The target is a cyclic nucleotide-binding domain-containing protein from Betaproteobacteria.

Target sequence: MADRPQSLAHLEFLGDATGFAAQMHALIPKCALLENFSPAEVRLLAHFMDVYRAEPGAEIIHEGEGGDFMLMIVEGRVEVRKRDRWNTPQVIATVEAGRTLGEMSMIDGEPRFATCVAIEPTLAAVLDREALARIIVEQPMLGAKILMELVLMLSQRLRATSLRLMGFLDEQAQRATGTL

Starting minibinder: MSEEEKLKKKLIEALKTGGLEFLQAAVEFIEYQFKKAAKENGDDSDDVDELIKELKKTVKRFDIIKKIFSFLLDLSDDDDDDSDEIKELASFGY

Predicted starting complex, target first:
Amino acid sequence: MADRPQSLAHLEFLGDATGFAAQMHALIPKCALLENFSPAEVRLLAHFMDVYRAEPGAEIIHEGEGGDFMLMIVEGRVEVRKRDRWNTPQVIATVEAGRTLGEMSMIDGEPRFATCVAIEPTLAAVLDREALARIIVEQPMLGAKILMELVLMLSQRLRATSLRLMGFLDEQAQRATGTL
Amino acid sequence: MSEEEKLKKKLIEALKTGGLEFLQAAVEFIEYQFKKAAKENGDDSDDVDELIKELKKTVKRFDIIKKIFSFLLDLSDDDDDDSDEIKELASFGY
């Protein structure tokens, strides 16, 4: 890809991910996306991903912005921060190497849910929607595999979140009827 | 315009928005390429056919689940006191 995401322009670009493929493969036990990938498939995927370095305090994903990329944390740690109704950032998760971020926005096109900030030196392997389309065109078997894993992972997250939302709505309805 | 060119154009246009349109365009292109490769090789690979079937099923399931999620979110949207909390819970899939 010739165009790099503008929201990553403040990070150090380290080239494509081919030099990090072994490190990425070692993270597979922690990464649902790559669970069923062989070392050769990870190396091929790495050709379509770009690696960025984020210093502590750097924002990688910005709440409310349009997002067409996801990332895998290859090294480091990232805090997920969401502004509450008073516009105050709240830490809602900390994620480590092997985990992915931003895949929902990349797939569904909705604005970023939260801000993701590096809290130690972090290497992020980035896959954007255009790169995913290039994989589908150039490497259809790999493209099908990645698409399947992404959609399965997102479906599971949406289902889990829907169940939590149903529970919250049930509690709210009980309070409204005066049973609490 | 050839079928391949039509499908590729559809996929490129869907890049702008993402979502179901992008997923459907991607699956259609993948299916075309697999069928083309099978025809050129004279192969009838059950593994390839099964992969395409599973991919289509998975995309349909994603669409259904997302519609259910959107419905639940709409139900919660009438209460301003709870809307930020509900959206926070509902968007947990970062």

Every structure and binding outcome here comes from prediction, not measurement.

## Design 1: F22Y and E54L

Binder F22, on helix 2, rests against target R129 and L132, while binder E54, on helix 3, grazes target M148. With F22Y and E54L applied, predicted binding is greatly reduced. The model cannot place this variant reliably. The added hydroxyl may fit poorly, but either mutation could be responsible. The starting sequence remains the working design.

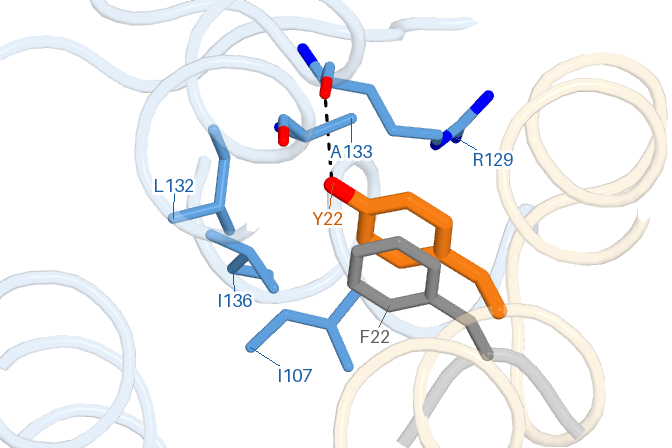
F22Y beside target I107, R129, L132, A133 and I136, with the old side chain gray, the new one orange and target residues blue. Dashes in these pictures mark polar contacts in a single prediction; a bond that most other predictions lack is treated as absent in the text.

## Design 2: F29P and A90S

Binder F29, on helix 2, covers target I136 and V137; A90, on binder helix 4, brushes target T161. Against the target, the F29P/A90S form is predicted to perform far worse than the working design. No dependable pose emerges. Proline plausibly disrupts the helix while also removing an aromatic contact.

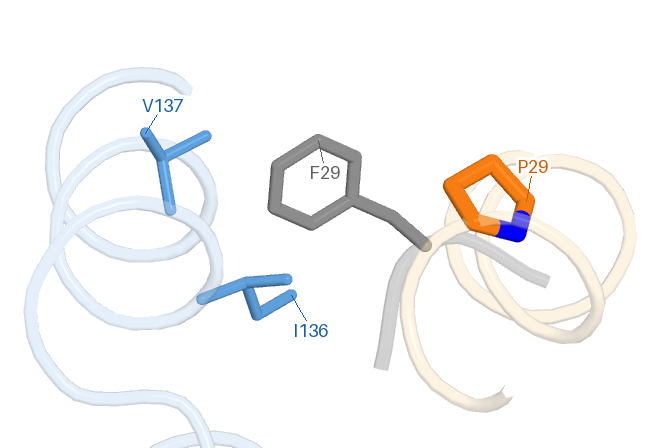
F29P laid onto the earlier pose, near target I136 and V137.

## Design 3: T17W and F62T

Binder T17, on helix 1, skims target D108, G109 and R129. F62, on binder helix 3, nestles among target V151, L154, S155 and L158. The T17W/F62T variant is expected to bind worse. Its placement is uncertain, though threonine seems too small to cover this largely hydrophobic patch.

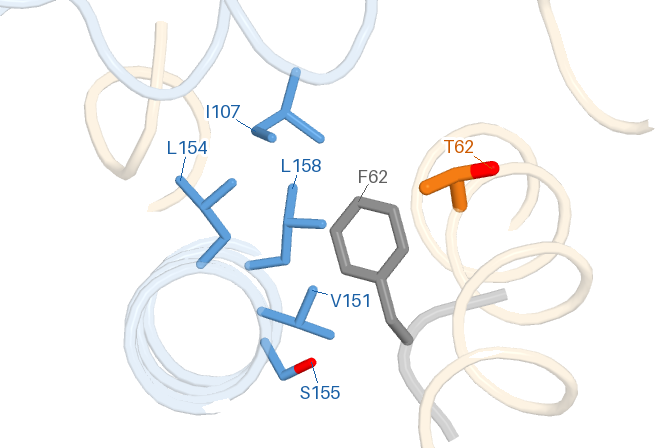
F62T laid onto the earlier pose, near target V151, L154, S155 and L158.

## Design 4: F22M and L55W

Binder F22 meets target R129 and L132, and L55, on binder helix 3, sits against target L147 and M148. With F22M and L55W applied, modelled binding falls sharply. There is no trustworthy pose to inspect, but losing one ring and forcing in a bulkier one elsewhere could both spoil the fit.

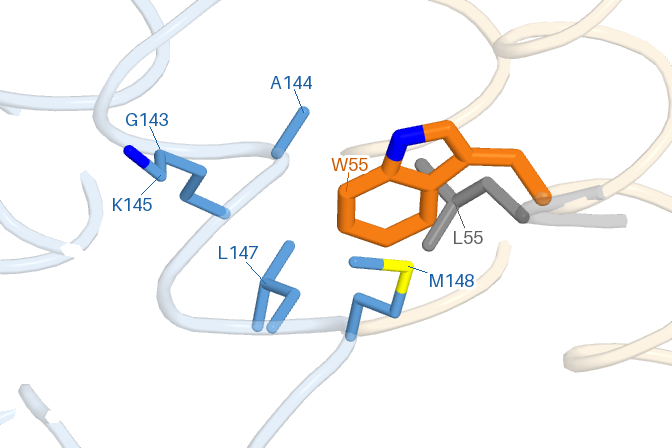
L55W beside target A144, L147 and M148.

## Design 5: F69M and G93A

F69, on binder helix 3, contacts target L158; G93, on binder helix 4, just reaches target M104. The F69M/G93A form is predicted to perform worse than the working design. Without a reliable pose, the lost ring cannot be distinguished from the added methyl as a cause.

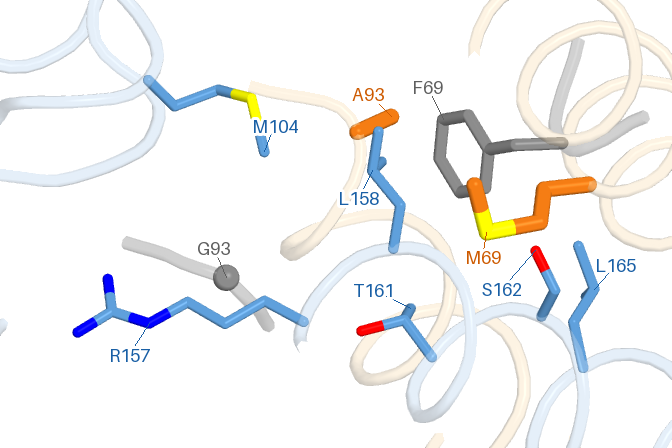
F69M and G93A laid onto the earlier pose, near target M104, L158 and T161.

## Design 6: K8E and E88K

Binder K8, on helix 1, lightly touches target V137, as binder E88, on helix 4, does target I92. The K8E/E88K variant is expected to bind about equally. Binder E8 now leans on target V137, K88 has no lasting partner, and binder Y94 leaves target I92. Neither charge appears decisive, and the working design stays unchanged.

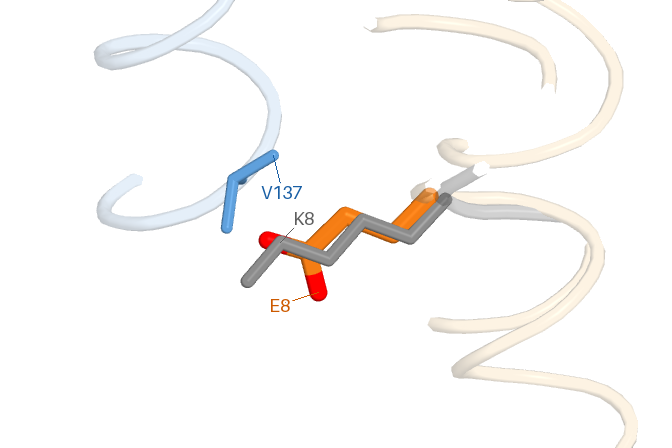
K8E beside target V137.

## Design 7: T17S and T58Y

Binder T17 makes only glancing contacts, whereas T58, on binder helix 3, fits against target M148, V151 and L152. With T17S and T58Y applied, predicted binding is much weaker. The binder cannot be placed with confidence; tyrosine may be too large for the space threonine occupies.

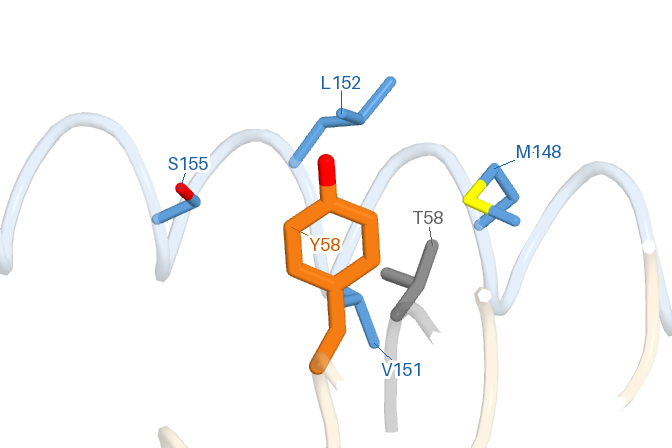
T58Y among target M148, V151, L152 and S155.

## Design 8: I65Y and F92D

I65, on binder helix 3, contacts target L158 and R159; F92, on binder helix 4, rests on target T161. The I65Y/F92D form is predicted to perform far better and becomes the working design. Binder Y65 keeps both partners and adds target S155, while binder D92 forms a salt bridge with target R164. Broader packing or the exchange of a hydrophobic ring for a small residue could help, but their contributions are not separated.

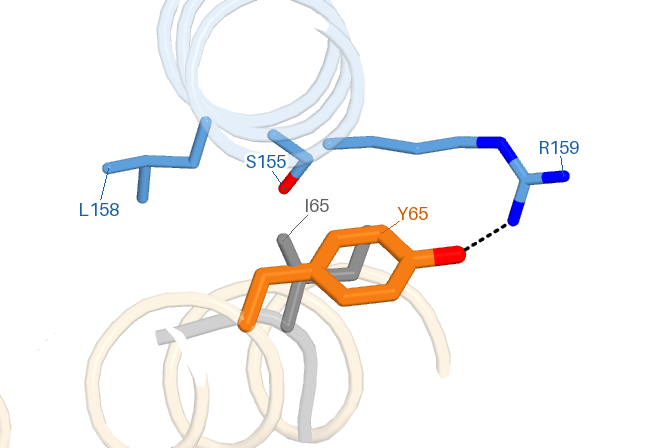
I65Y beside target S155, L158 and R159.

## Design 9: A26M and I30F

On binder helix 2, A26 grazes target I136 and L147, and binder I30 contacts target I136 and A144. The A26M/I30F variant is expected to bind far worse. Both new side chains reach target L147 and V151, but the pose shifts, and binder L15 and F22 lose their packing against target E130 and R129, respectively. The extra bulk probably levers the binder out of position, so new contacts need not mean a better fit.

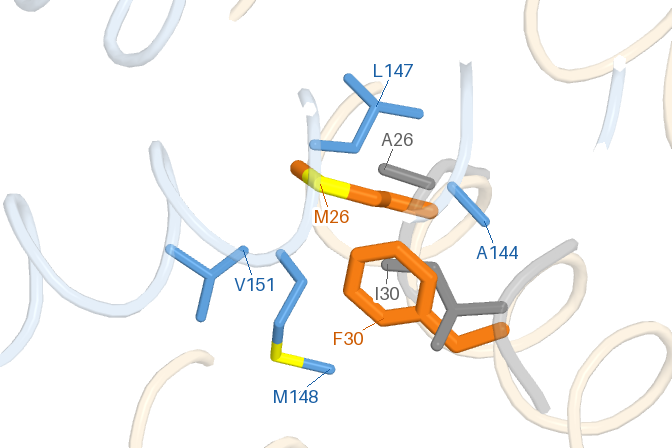
I30F and A26M near target A144, L147, M148 and V151, with the old binder laid onto the new pose.

## Design 10: E54W and K66Y

On binder helix 3, E54 lies against target M148, and K66 forms a salt bridge with target D108. With E54W and K66Y applied, computed binding is greatly reduced. Binder W54 adds target L152, while Y66 hydrogen-bonds to target D108 and touches target M104 and L158. These gains may fail to replace the charge pair, although the tryptophan could also be costly.

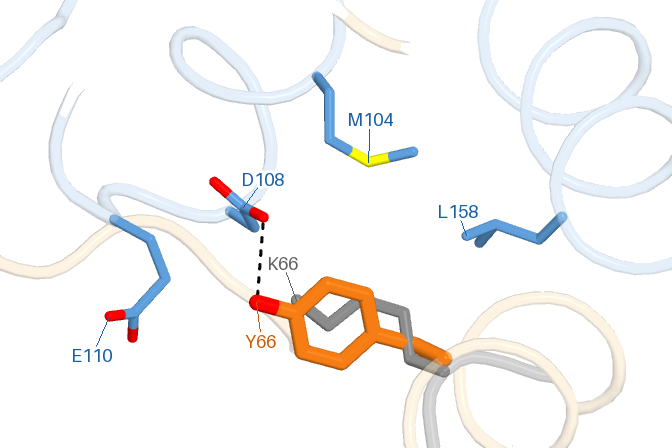
K66Y beside target M104, D108, E110 and L158.

## Design 11: L23V and S76P

L23, on binder helix 2, presses against target I107; S76, on binder helix 3, skims target L169. The L23V/S76P form is predicted to perform far worse than the working design. Binder V23 hardly reaches the target, P76 has no stable contact, and binder L73 loses target L165. A shortened side chain and a distorted helix are both plausible causes.

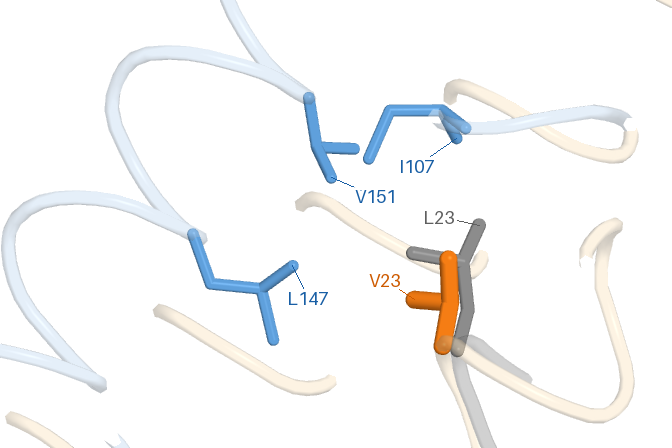
L23V near target I107, L147 and V151.

## Design 12: F62N and F69W

Binder F62 now sits among target M104, I107, V151, L154 and L158, and binder F69 meets target L158 and T161. The F62N/F69W variant is expected to bind far worse. Its pose is unresolved. As with threonine earlier, a small polar residue at binder position 62 probably suits these hydrophobic neighbours poorly, though neither replacement is tested alone.

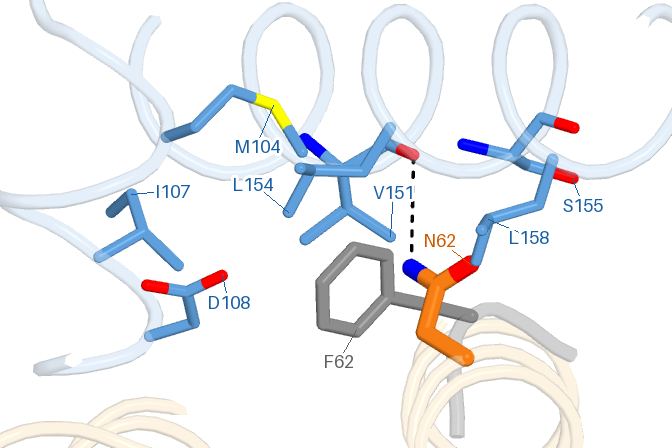
F62N among target M104, I107, V151, L154 and L158.

## Design 13: F69H and E88M

Binder F69 contacts target L158 and T161, while binder E88 has no consistent partner. With F69H and E88M applied, predicted binding is enhanced, and both enter the working design. Binder H69 retains target L158, and binder M88 reaches target K82, D84 and Q90. Binder D84 also gains a hydrogen bond to the backbone of target R85. Histidine may preserve enough of the ring contact while methionine extends the interface.

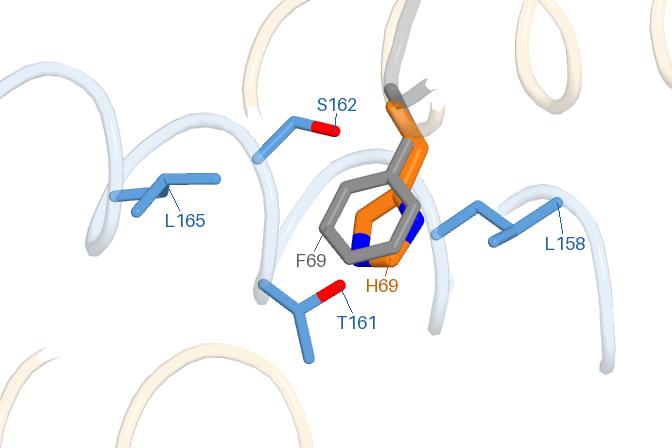
F69H beside target L158, T161, S162 and L165.

## Design 14: F34L and Y94Q

F34, on binder helix 2, covers target P140, M141 and A144; the binder's terminal Y94 touches target F113. The F34L/Y94Q form is predicted to perform better and becomes the working design. Binder L34 keeps target P140 and M141, while Q94 only brushes the target around L101. Binder L51 gains target M141, and binder M88 loses target K82 and D84. The smaller leucine may let neighbours settle closer, but the contacts do not clearly explain the gain.

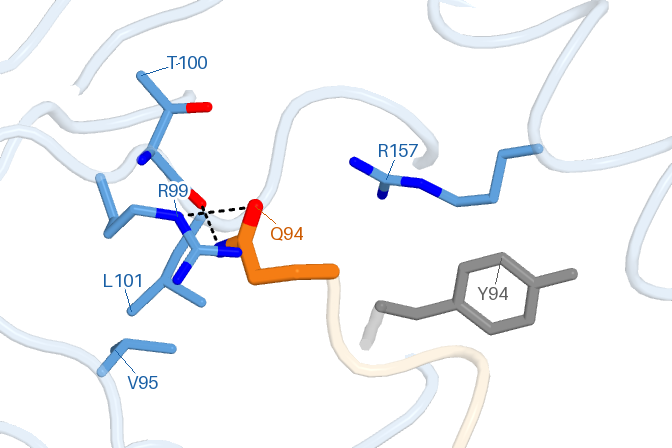
Y94Q near target V95, R99, T100, L101 and R157, with the old binder laid onto the new pose.

## Design 15: L75Y and D82P

L75, on binder helix 3, contacts target L169, and D82, in the following binder loop, touches target R85. The L75Y/D82P variant is expected to bind about equally and is not carried forward. Tyrosine keeps its contact while proline loses its own, suggesting that this edge tolerates change.

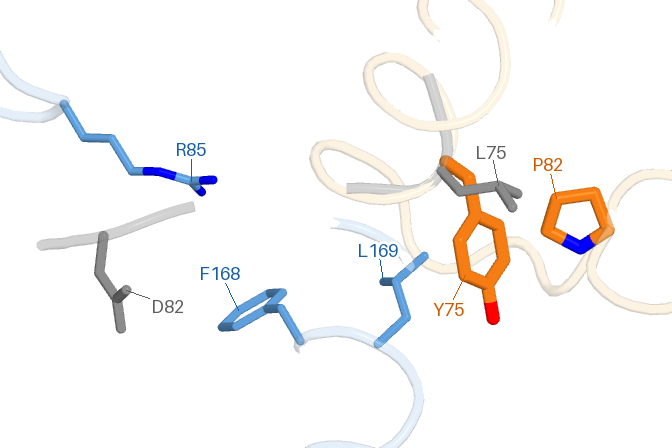
L75Y and D82P near target R85, F168 and L169.

## Design 16: S91D and D92G

On binder helix 4, S91 and D92 engage target R164 through a hydrogen bond and a salt bridge, respectively. With S91D and D92G applied, predicted binding is roughly maintained, and the working design stands. Binder D91 meets target F113, G92 grazes target L101 and R157, and binder L55 gains target A144. The salt bridge therefore seems dispensable, unless the new contacts compensate.

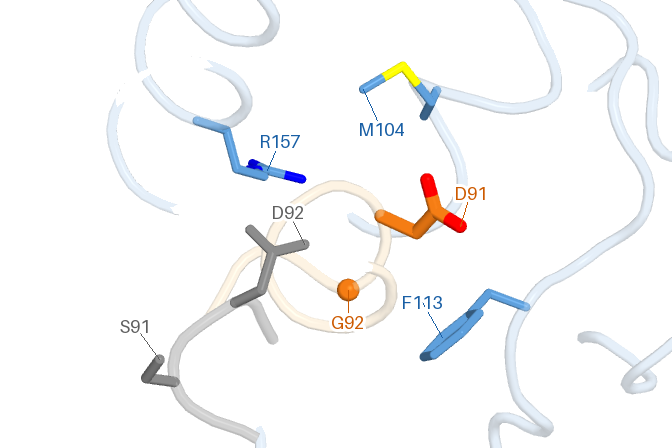
S91D and D92G near target M104, F113 and R157, with the old binder laid onto the new pose.

## Design 17: L23V and L73Y

Binder L23 contacts target I107 and L147; L73, on binder helix 3, rests on target L165. The L23V/L73Y variant is expected to bind worse. Both new residues make only faint contact, and binder F62 loses target M104. Gains elsewhere, including a hydrogen bond from binder H69 to target T161, apparently do not compensate. Valine again seems too short, though it never appears alone.

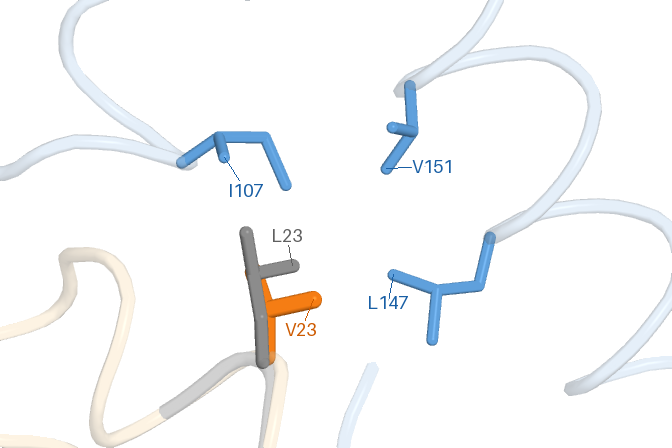
L23V beside target I107, L147 and V151.

## What the target wants

The best design overall is design 14, which carries F34L, I65Y, F69H, E88M, F92D and Y94Q and is predicted to bind far better than the start.

Final sequence: MSEEEKLKKKLIEALKTGGLEFLQAAVEFIEYQLKKAAKENGDDSDDVDELIKELKKTVKRFDIYKKIHSFLLDLSDDDDDDSDEIKMLASDGQ

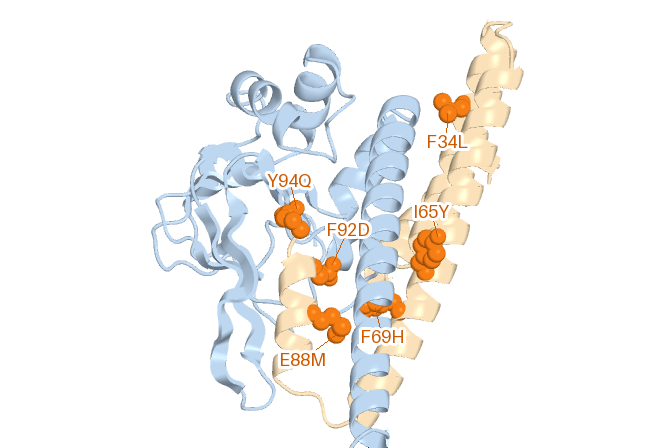
The whole final complex, with the target pale blue, the binder pale orange and side chains that differ from the start as orange spheres.

The predictions favor a closely fitted hydrophobic face, although paired mutations make each position's role an inference. On binder helix 2, F22, L23, F29 and I30 cover target L132, I107, V137 and I136. On binder helix 3, L55, a compact T58 and an aromatic F62 follow the target's helical surface from L147 to L158. Beside them, a positive binder K66 pairs with target D108.

Around this core, the favored binder has tyrosine at 65, leucine at 34, histidine at 69, methionine at 88 and polar residues in place of aromatics at 92 and 94. Binder positions 8, 75, 82, 91 and 92 appear more forgiving.

The predictions argue against proline in the contacting helices, small polar residues at binder position 62, a shorter side chain at 23, replacing the phenylalanine at 22 or the charge at 66, and added bulk at 26, 30, 55 or 58.